Nanobody mutations against a DUF1659 protein

The target is a DUF1659 domain-containing protein from Eubacterium: MAYERVKLKNQLQLILNYGEFEGKIKKKTKSYPDLGLDEAIVTPEAVVLTGKAIGKLITPIVTDSNNIMTYQNIERA

The starting nanobody, numbered sequentially along its chain, is: EVQLVESGGGLVQPGGSLTLSCAASGSSSIPFVNAWYRQAPGKKRELVAGILSWGAAFYMDSVKGRFTISRDNAKNSVYLQMNSLRAEDTAVYYCAALLSIDSDGLYWGQGTLVTVSS

A model of the two together, with the target as the first chain:
């Protein structure tokens, strides 16, 4: 009997700063599913550079770039 | 020098579908990001969807589940499948490319008009 941890999904999570509105900083978290499961491709550098690239594509400022990997644990015969 | 040419825009009824195409020429490399933007009358140009060089896609909230971005590397083309169209999707749609993270800016297509009207 063998047990294995298998990657299920990898989400990109960005923290966005929309600037000051009525004296408060407006921030939102934006998640994008299906970033990719192959960590040889989706490296820490790739995650950060993706956040920077999206920051060039949108108006709010990207302050943090995170990824959230979800694993399934399975029993193999 | 990269050139982008959009096609597939037109008039469609609410609830209908369109496929936009963006053919790239003058480049042999896959851009770091291909994207679709739109600009409705009197509105700022806004990002609709993007696709990373390894195939991961991302969408603005209002189109998620209705629009699908894809890329065919053999044809050097990017597509936007738009389903369940609404009047608020009416805009000029622009194809864009960021060749690398170090690029000074985006390459832009000329735009294609999508009108969603009864």
């Amino acid at each position: 009997m063998a047990y294995e941890r298998v990657k299920l999904k990898n989400q990109l999570q960005l923290i966005l700063n929309y600037g000051e509105f009525e004296g408060k900083i407006k921030k939102k978290t934006k998640s994008y599913p299906d970033l990719g499961l192959d960590e040889a491709i989706v490296t820490p550098e790739a995650v950060v550079l993706t956040g920077k690239a999206i920051g060039k594509l949108i108006t709010p400022i990207v302050t943090d770039s995170n990824n959230i990997m979800t694993y399934q644990n399975i029993e193999r015969a | 020098e990269v050139q982008l040419v959009e096609s597939g825009g037109g008039l469609v009824q609410p609830g209908g579908s369109l496929t936009l195409s963006c053919a790239a020429s003058g480049s042999s490399s896959i851009p770091f990001v291909n994207a679709w933007y739109r600009q409705a009358p009197g509105k700022k140009r806004e990002l609709v969807a993007g696709i990373l060089s390894w195939g991961a896609a991302f969408y603005m909230d209002s189109v998620k589940g209705r629009f699908t971005i894809s890329r065919d590397n053999a044809k050097n083309s990017v597509y936007l499948q738009m389903n369940s169209l609404r009047a608020e999707d009416t805009a000029v749609y622009y194809c864009a490319a960021l060749l690398s993270i170090d690029s000074d800016g985006l390459y832009w297509g000329q735009g294609t008009l999508v009108t969603v009207s009864s």

Every structure and outcome here is a prediction, with no binding measurement behind it.

1. We begin with A56S, F58Y, I101V and L106R, a mutant that comes out far behind the starting design in the prediction. The original side chains all touch the target, with Phe58 and Leu106 sharing target Leu57. Added polarity may suit these greasy contacts poorly, but the mutant cannot be placed reliably, and no single mutation can be blamed.

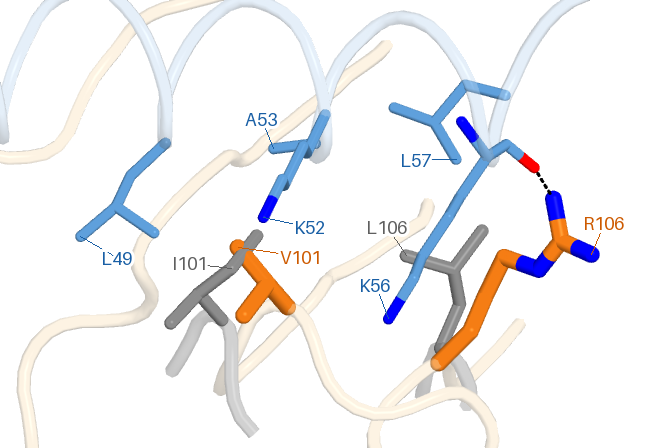
I101V and L106R beside target Leu49, Lys56 and Leu57, with old side chains gray, new ones orange and target residues blue. Only one of the repeated predictions is pictured each time, with dashes for its possible hydrogen bonds; the text counts only contacts that most of the models share.

2. With F32N and A57M, the prediction puts the mutant behind the start. Binder Phe32 lies against target Leu49, Thr50 and Ala53, while binder Ala57 only grazes a loop. No dependable complex emerges, so the lost aromatic cover on that helix is only a plausible cause.

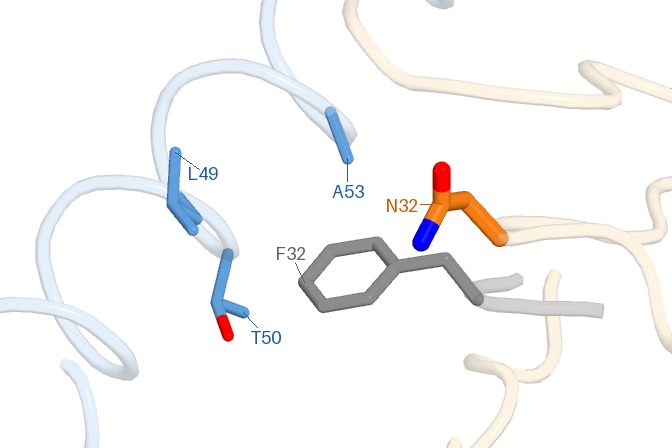
F32N beside target Leu49, Thr50 and Ala53.

3. Pairing W54S with L98I also comes out behind in the prediction. Binder Trp54 hydrogen-bonds to the backbone of target Leu35 and touches Ile41, Val42 and Ala46; binder Leu98 meets target Ala53. Serine probably cannot fill the tryptophan's space, though the new contacts are uncertain.

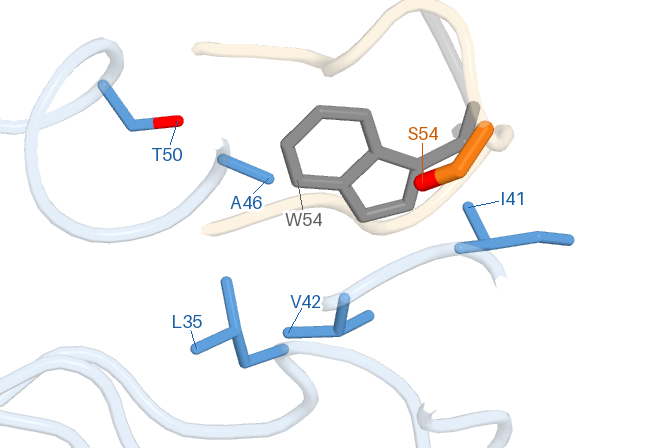
W54S beside target Leu35, Ile41, Val42 and Ala46.

4. Next are W54F, A56I, I101L and S103D, which come out ahead in the prediction and give us a new running best. Binder Phe54 gives up the tryptophan's hydrogen bond and rests on target Ala46 and Leu49, while binder Ile56 offers target Leu35 a larger hydrophobic group. Binder Leu101 keeps target Lys52 but loses Leu49 and Ala53, and positions 101 and 103 retain their backbone hydrogen bonds to target Lys56. Elsewhere, binder Val33, Ala35 and Lys64 gain contacts as Phe32 and Leu98 lose some. The credit belongs to the whole set.

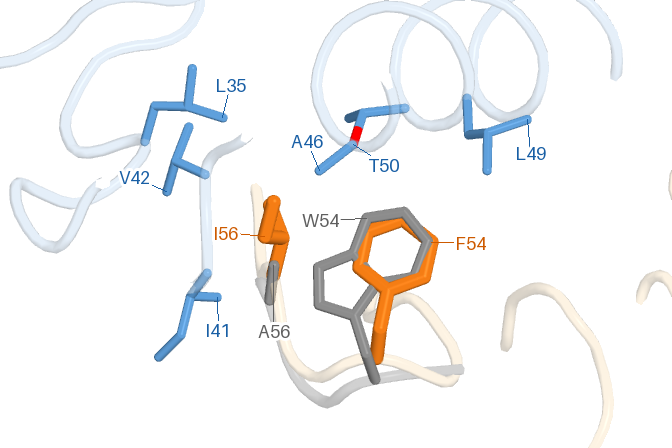
W54F and A56I, with the old binder overlaid on the new, beside target Leu35, Ala46 and Leu49.

5. Adding L52D and G105E moves the mutant ahead in the prediction, and both are carried forward. Where binder Leu52 simply leans on target Thr50, Asp52 forms a hydrogen bond, a natural pairing for a carboxylate and a hydroxyl. Binder Phe58 also reaches Thr50, and binder Leu101 regains target Leu49 and Ala53, although binder Phe32 leaves Leu49. Glu105 has no lasting partner on the target, making Asp52 the likelier contributor, though it is not tested alone.

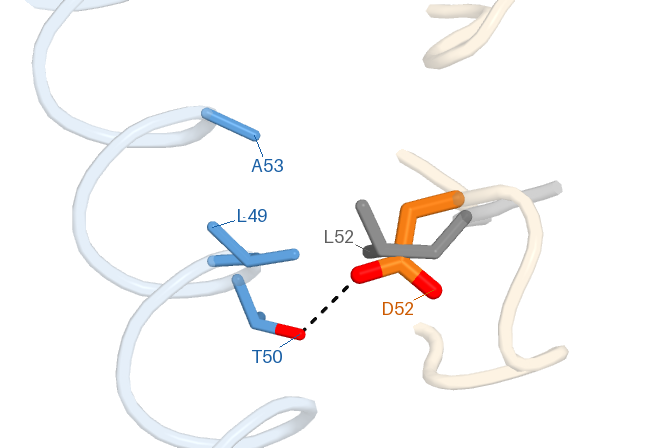
L52D beside target Leu49, Thr50 and Ala53.

6. Now take V33A, N34T, D52L and I56L: in the prediction they land far behind the running best. Binder Val33 touches target Ala53 and Leu57, whereas alanine scarcely reaches Leu57. Target Thr50 loses its hydrogen bond and its contacts with binder positions 56 and 58. Binder position 34 stays off the interface, so a looser hold on the helix seems responsible.

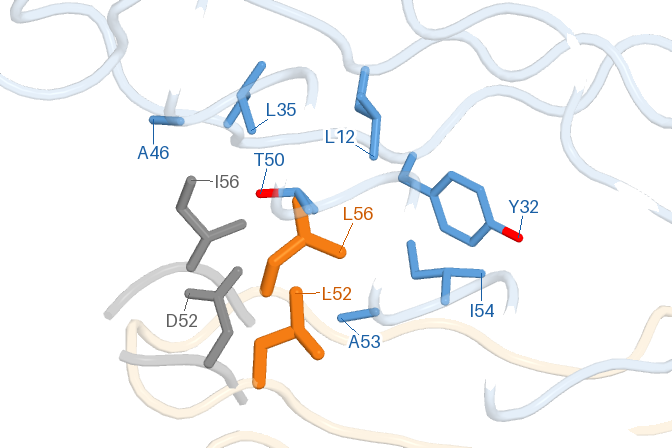
I56L and D52L beside target Leu35, Thr50 and Ala53.

7. The mutant carrying D52L, F58L, S100H and D103S is predicted to fall far behind. The hydrogen bond to target Thr50 goes again, and binder Leu58 keeps target Tyr32 and Ile54 but misses Thr50 and Leu57, which the ring reaches. Contacts at binder positions 100 and 103 are unchanged, pointing toward the first two mutations.

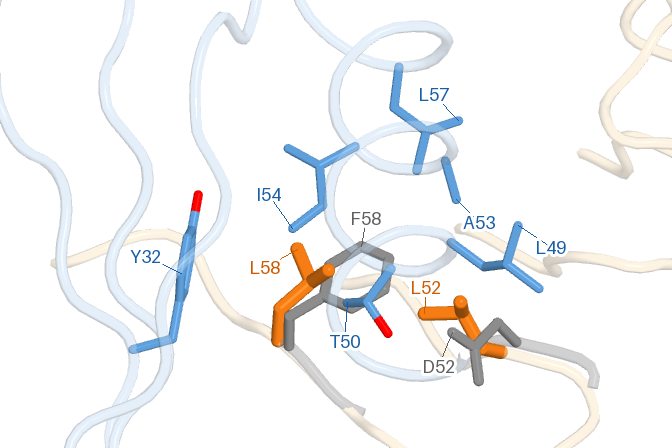
F58L and D52L beside target Tyr32, Thr50, Ile54 and Leu57.

8. Together, I56H, F58L, Y59N and L106D come out far behind in the prediction. The model finds no trustworthy arrangement. Polar groups replace the hydrophobic partners of target Leu35 and Leu57, and burying them could be costly.

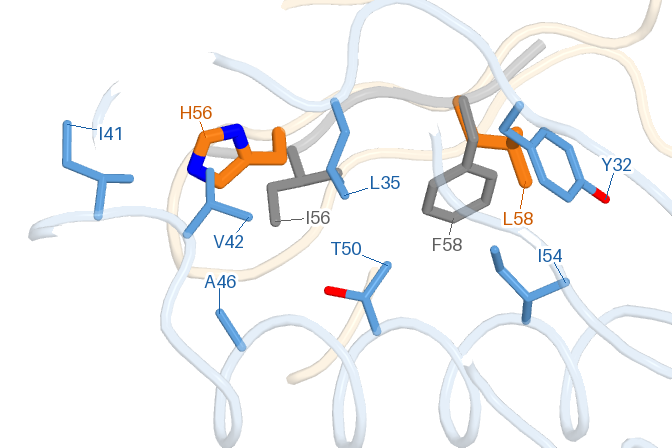
I56H and F58L, overlaid on the earlier complex, beside target Tyr32, Leu35 and Thr50.

9. For V33I, I56M, F58L and D104T, the predicted result is far behind the running best. Binder Ile33 preserves the valine's contacts, and Met56 adds target Val42 and Ala46. However, binder Leu58 lets go of target Thr50 and Leu57, and neutral Thr104 loses the aspartate's salt bridge with target Lys56. Those losses may outweigh the extra packing.

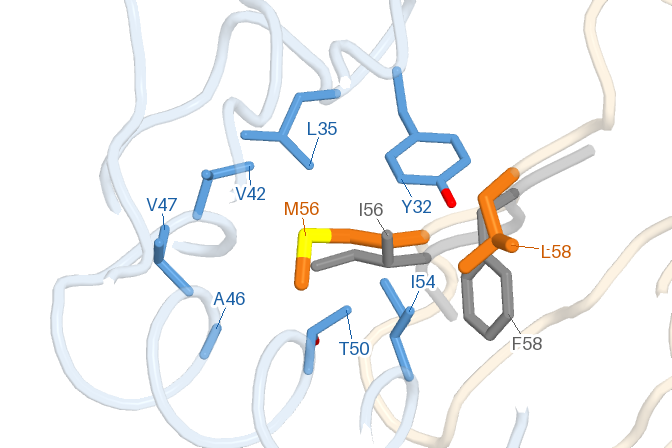
I56M and F58L beside target Tyr32, Leu35, Val42 and Thr50.

10. Combining V33W with D52L leaves the mutant far behind in the prediction. Its position on the target is unresolved. Tryptophan may be too bulky for the valine's place against target Ala53 and Leu57, and a leucine side chain cannot hydrogen-bond to target Thr50.

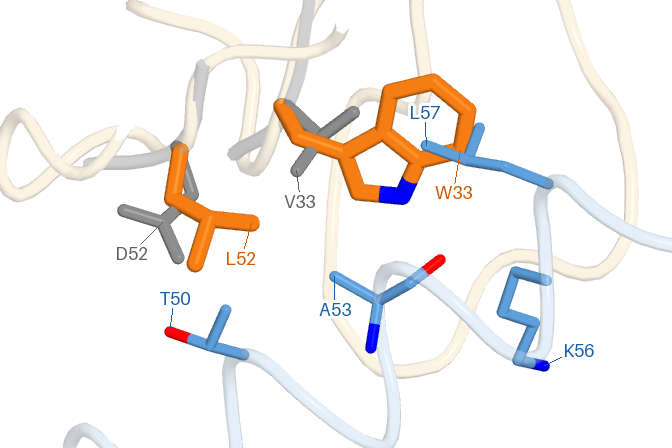
V33W and D52L, overlaid on the earlier complex, beside target Thr50, Ala53 and Leu57.

11. With D52L and I56A, we again end up far behind in the prediction. Both replaced residues contact target Thr50, and the isoleucine also covers target Leu35. Alanine presumably covers less, but there is no reliable complex to inspect.

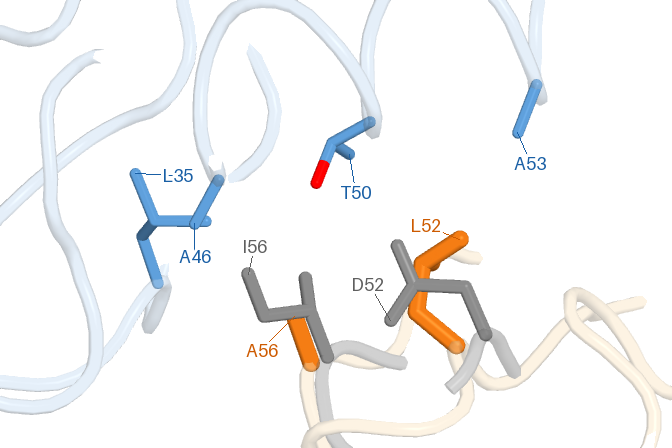
I56A and D52L beside target Leu35 and Thr50.

12. The pair D52L and I56M comes out far behind in the prediction too. Binder Met56 keeps target Leu35 and Thr50 and adds Leu12, but the Thr50 hydrogen bond disappears. Binder Phe54 slips off target Leu49, binder Phe58 leaves Thr50, and binder Lys64 nears the like charge of target Lys30. A longer side chain apparently cannot compensate.

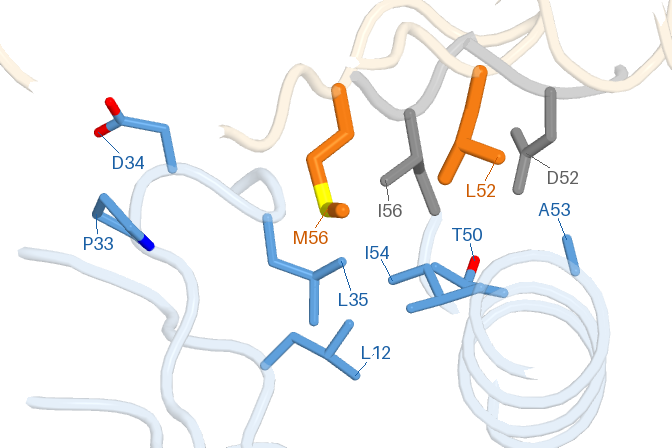
I56M and D52L beside target Leu12, Leu35 and Thr50.

13. Next come V33I, I56G, F58L and D104T, which the prediction places far behind. Glycine leaves no side chain for target Leu35, and threonine offers no charge to target Lys56. Either could matter, as could the missing ring, but the mutant's contacts cannot be established.

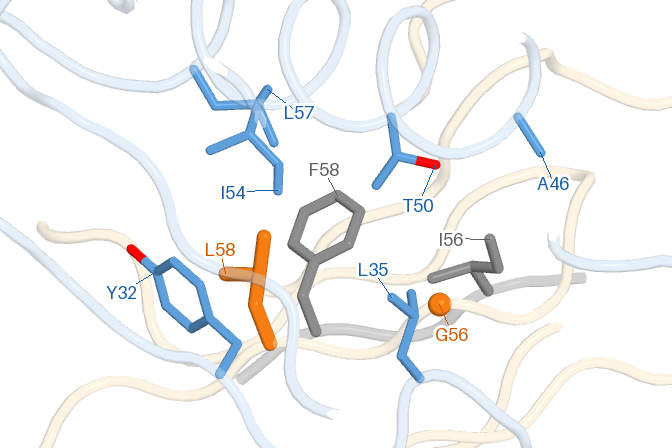
F58L and I56G beside target Tyr32, Leu35, Thr50 and Leu57.

14. Making just F58L and Y59F puts the mutant behind in the prediction. Binder Tyr59 only brushes target Tyr32, and phenylalanine there holds no contact. Binder Leu58 once more falls short of target Thr50 and Leu57, our clearest suggestion that the ring at position 58 matters.

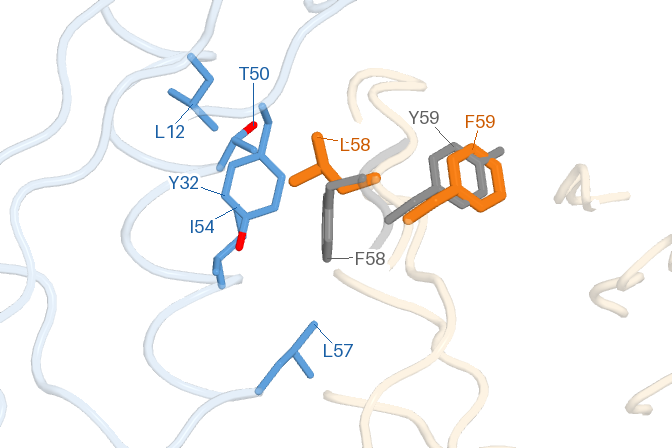
F58L and Y59F beside target Tyr32, Thr50, Ile54 and Leu57.

15. When V33G joins D52L, the mutant comes out far behind in the prediction. No convincing binding mode appears. The mutations remove both the side chain touching target Ala53 and Leu57 and the hydrogen-bond partner of target Thr50, which probably loosens the fit along the helix.

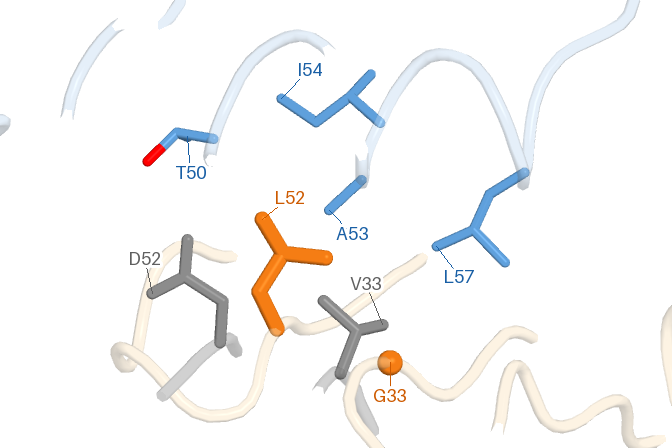
D52L and V33G beside target Thr50, Ala53 and Leu57.

16. With S53N and A57T, the mutant comes out ahead in the prediction and becomes the running best. Neither binder position keeps a contact with the target before or after, so the contacts do not explain this gain.

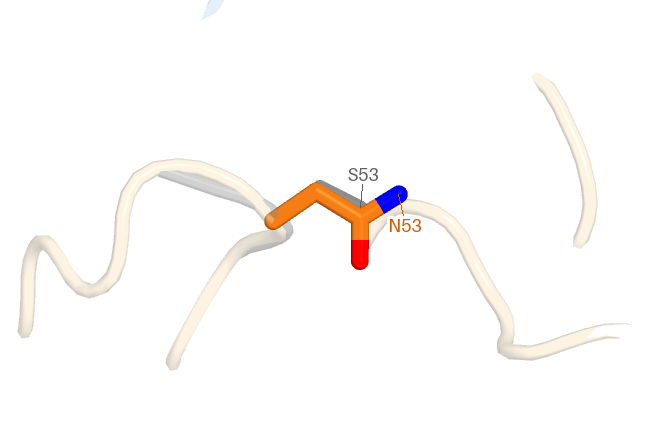
S53N, with no target residue near enough to draw.

17. On that background, F54E, F58L, Y59A and L101I fall far behind in the prediction. Glutamate brings a charge to where the ring meets target Ala46 and Leu49, and isoleucine alters the branching beside target Leu49, Lys52 and Ala53. With position 58 also shortened and no credible complex, the causes cannot be separated.

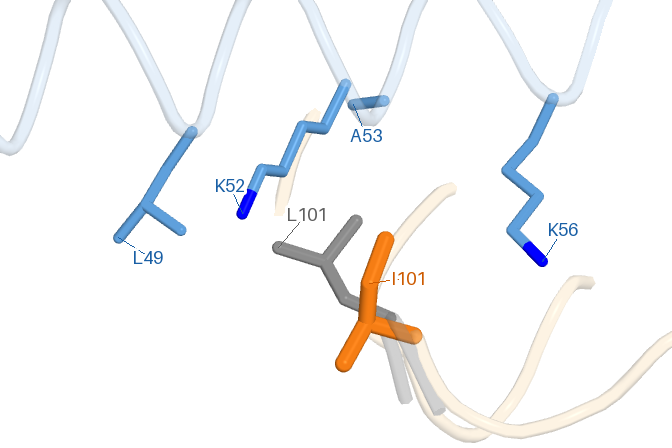
L101I beside target Leu49, Lys52, Ala53 and Lys56.

The overall best is mutant 16, far ahead of the start in the prediction and with a confidently modelled interface. It carries L52D, S53N, W54F, A56I, A57T, I101L, S103D and G105E: EVQLVESGGGLVQPGGSLTLSCAASGSSSIPFVNAWYRQAPGKKRELVAGIDNFGITFYMDSVKGRFTISRDNAKNSVYLQMNSLRAEDTAVYYCAALLSLDDDELYWGQGTLVTVSS

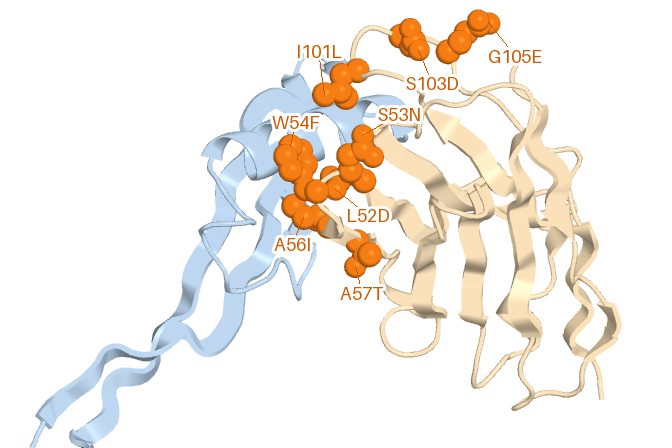
The whole final complex, with the target pale blue, the binder pale orange and side chains that differ from the start as orange spheres.

So what does this target want? The predictions favor hydrophobic cover along its helix from Ala46 to Leu57. Binder Phe32, Phe54 and Leu101 gather around target Leu49, while binder Val33, Ala35, Tyr37, Leu47 and Leu106 surround target Leu57, with Tyr37 also hydrogen-bonding to its backbone. Binder Phe58 spans target Tyr32 and the helix, and binder Ile56 covers target Leu35.

They also favor well-placed polar partners: binder Asp52 for target Thr50, binder Asp61 for target Lys30, and binder Asp104, with backbone bonds from positions 101 and 103, for target Lys56.

Because the mutations always come in groups, the warnings are inferences. The predictions argue against returning to leucine at binder position 52, trading the ring at 58 for leucine, making 33 tiny or very bulky, shrinking 56, or putting polar side chains at the hydrophobic contacts made by 32, 54 and 106.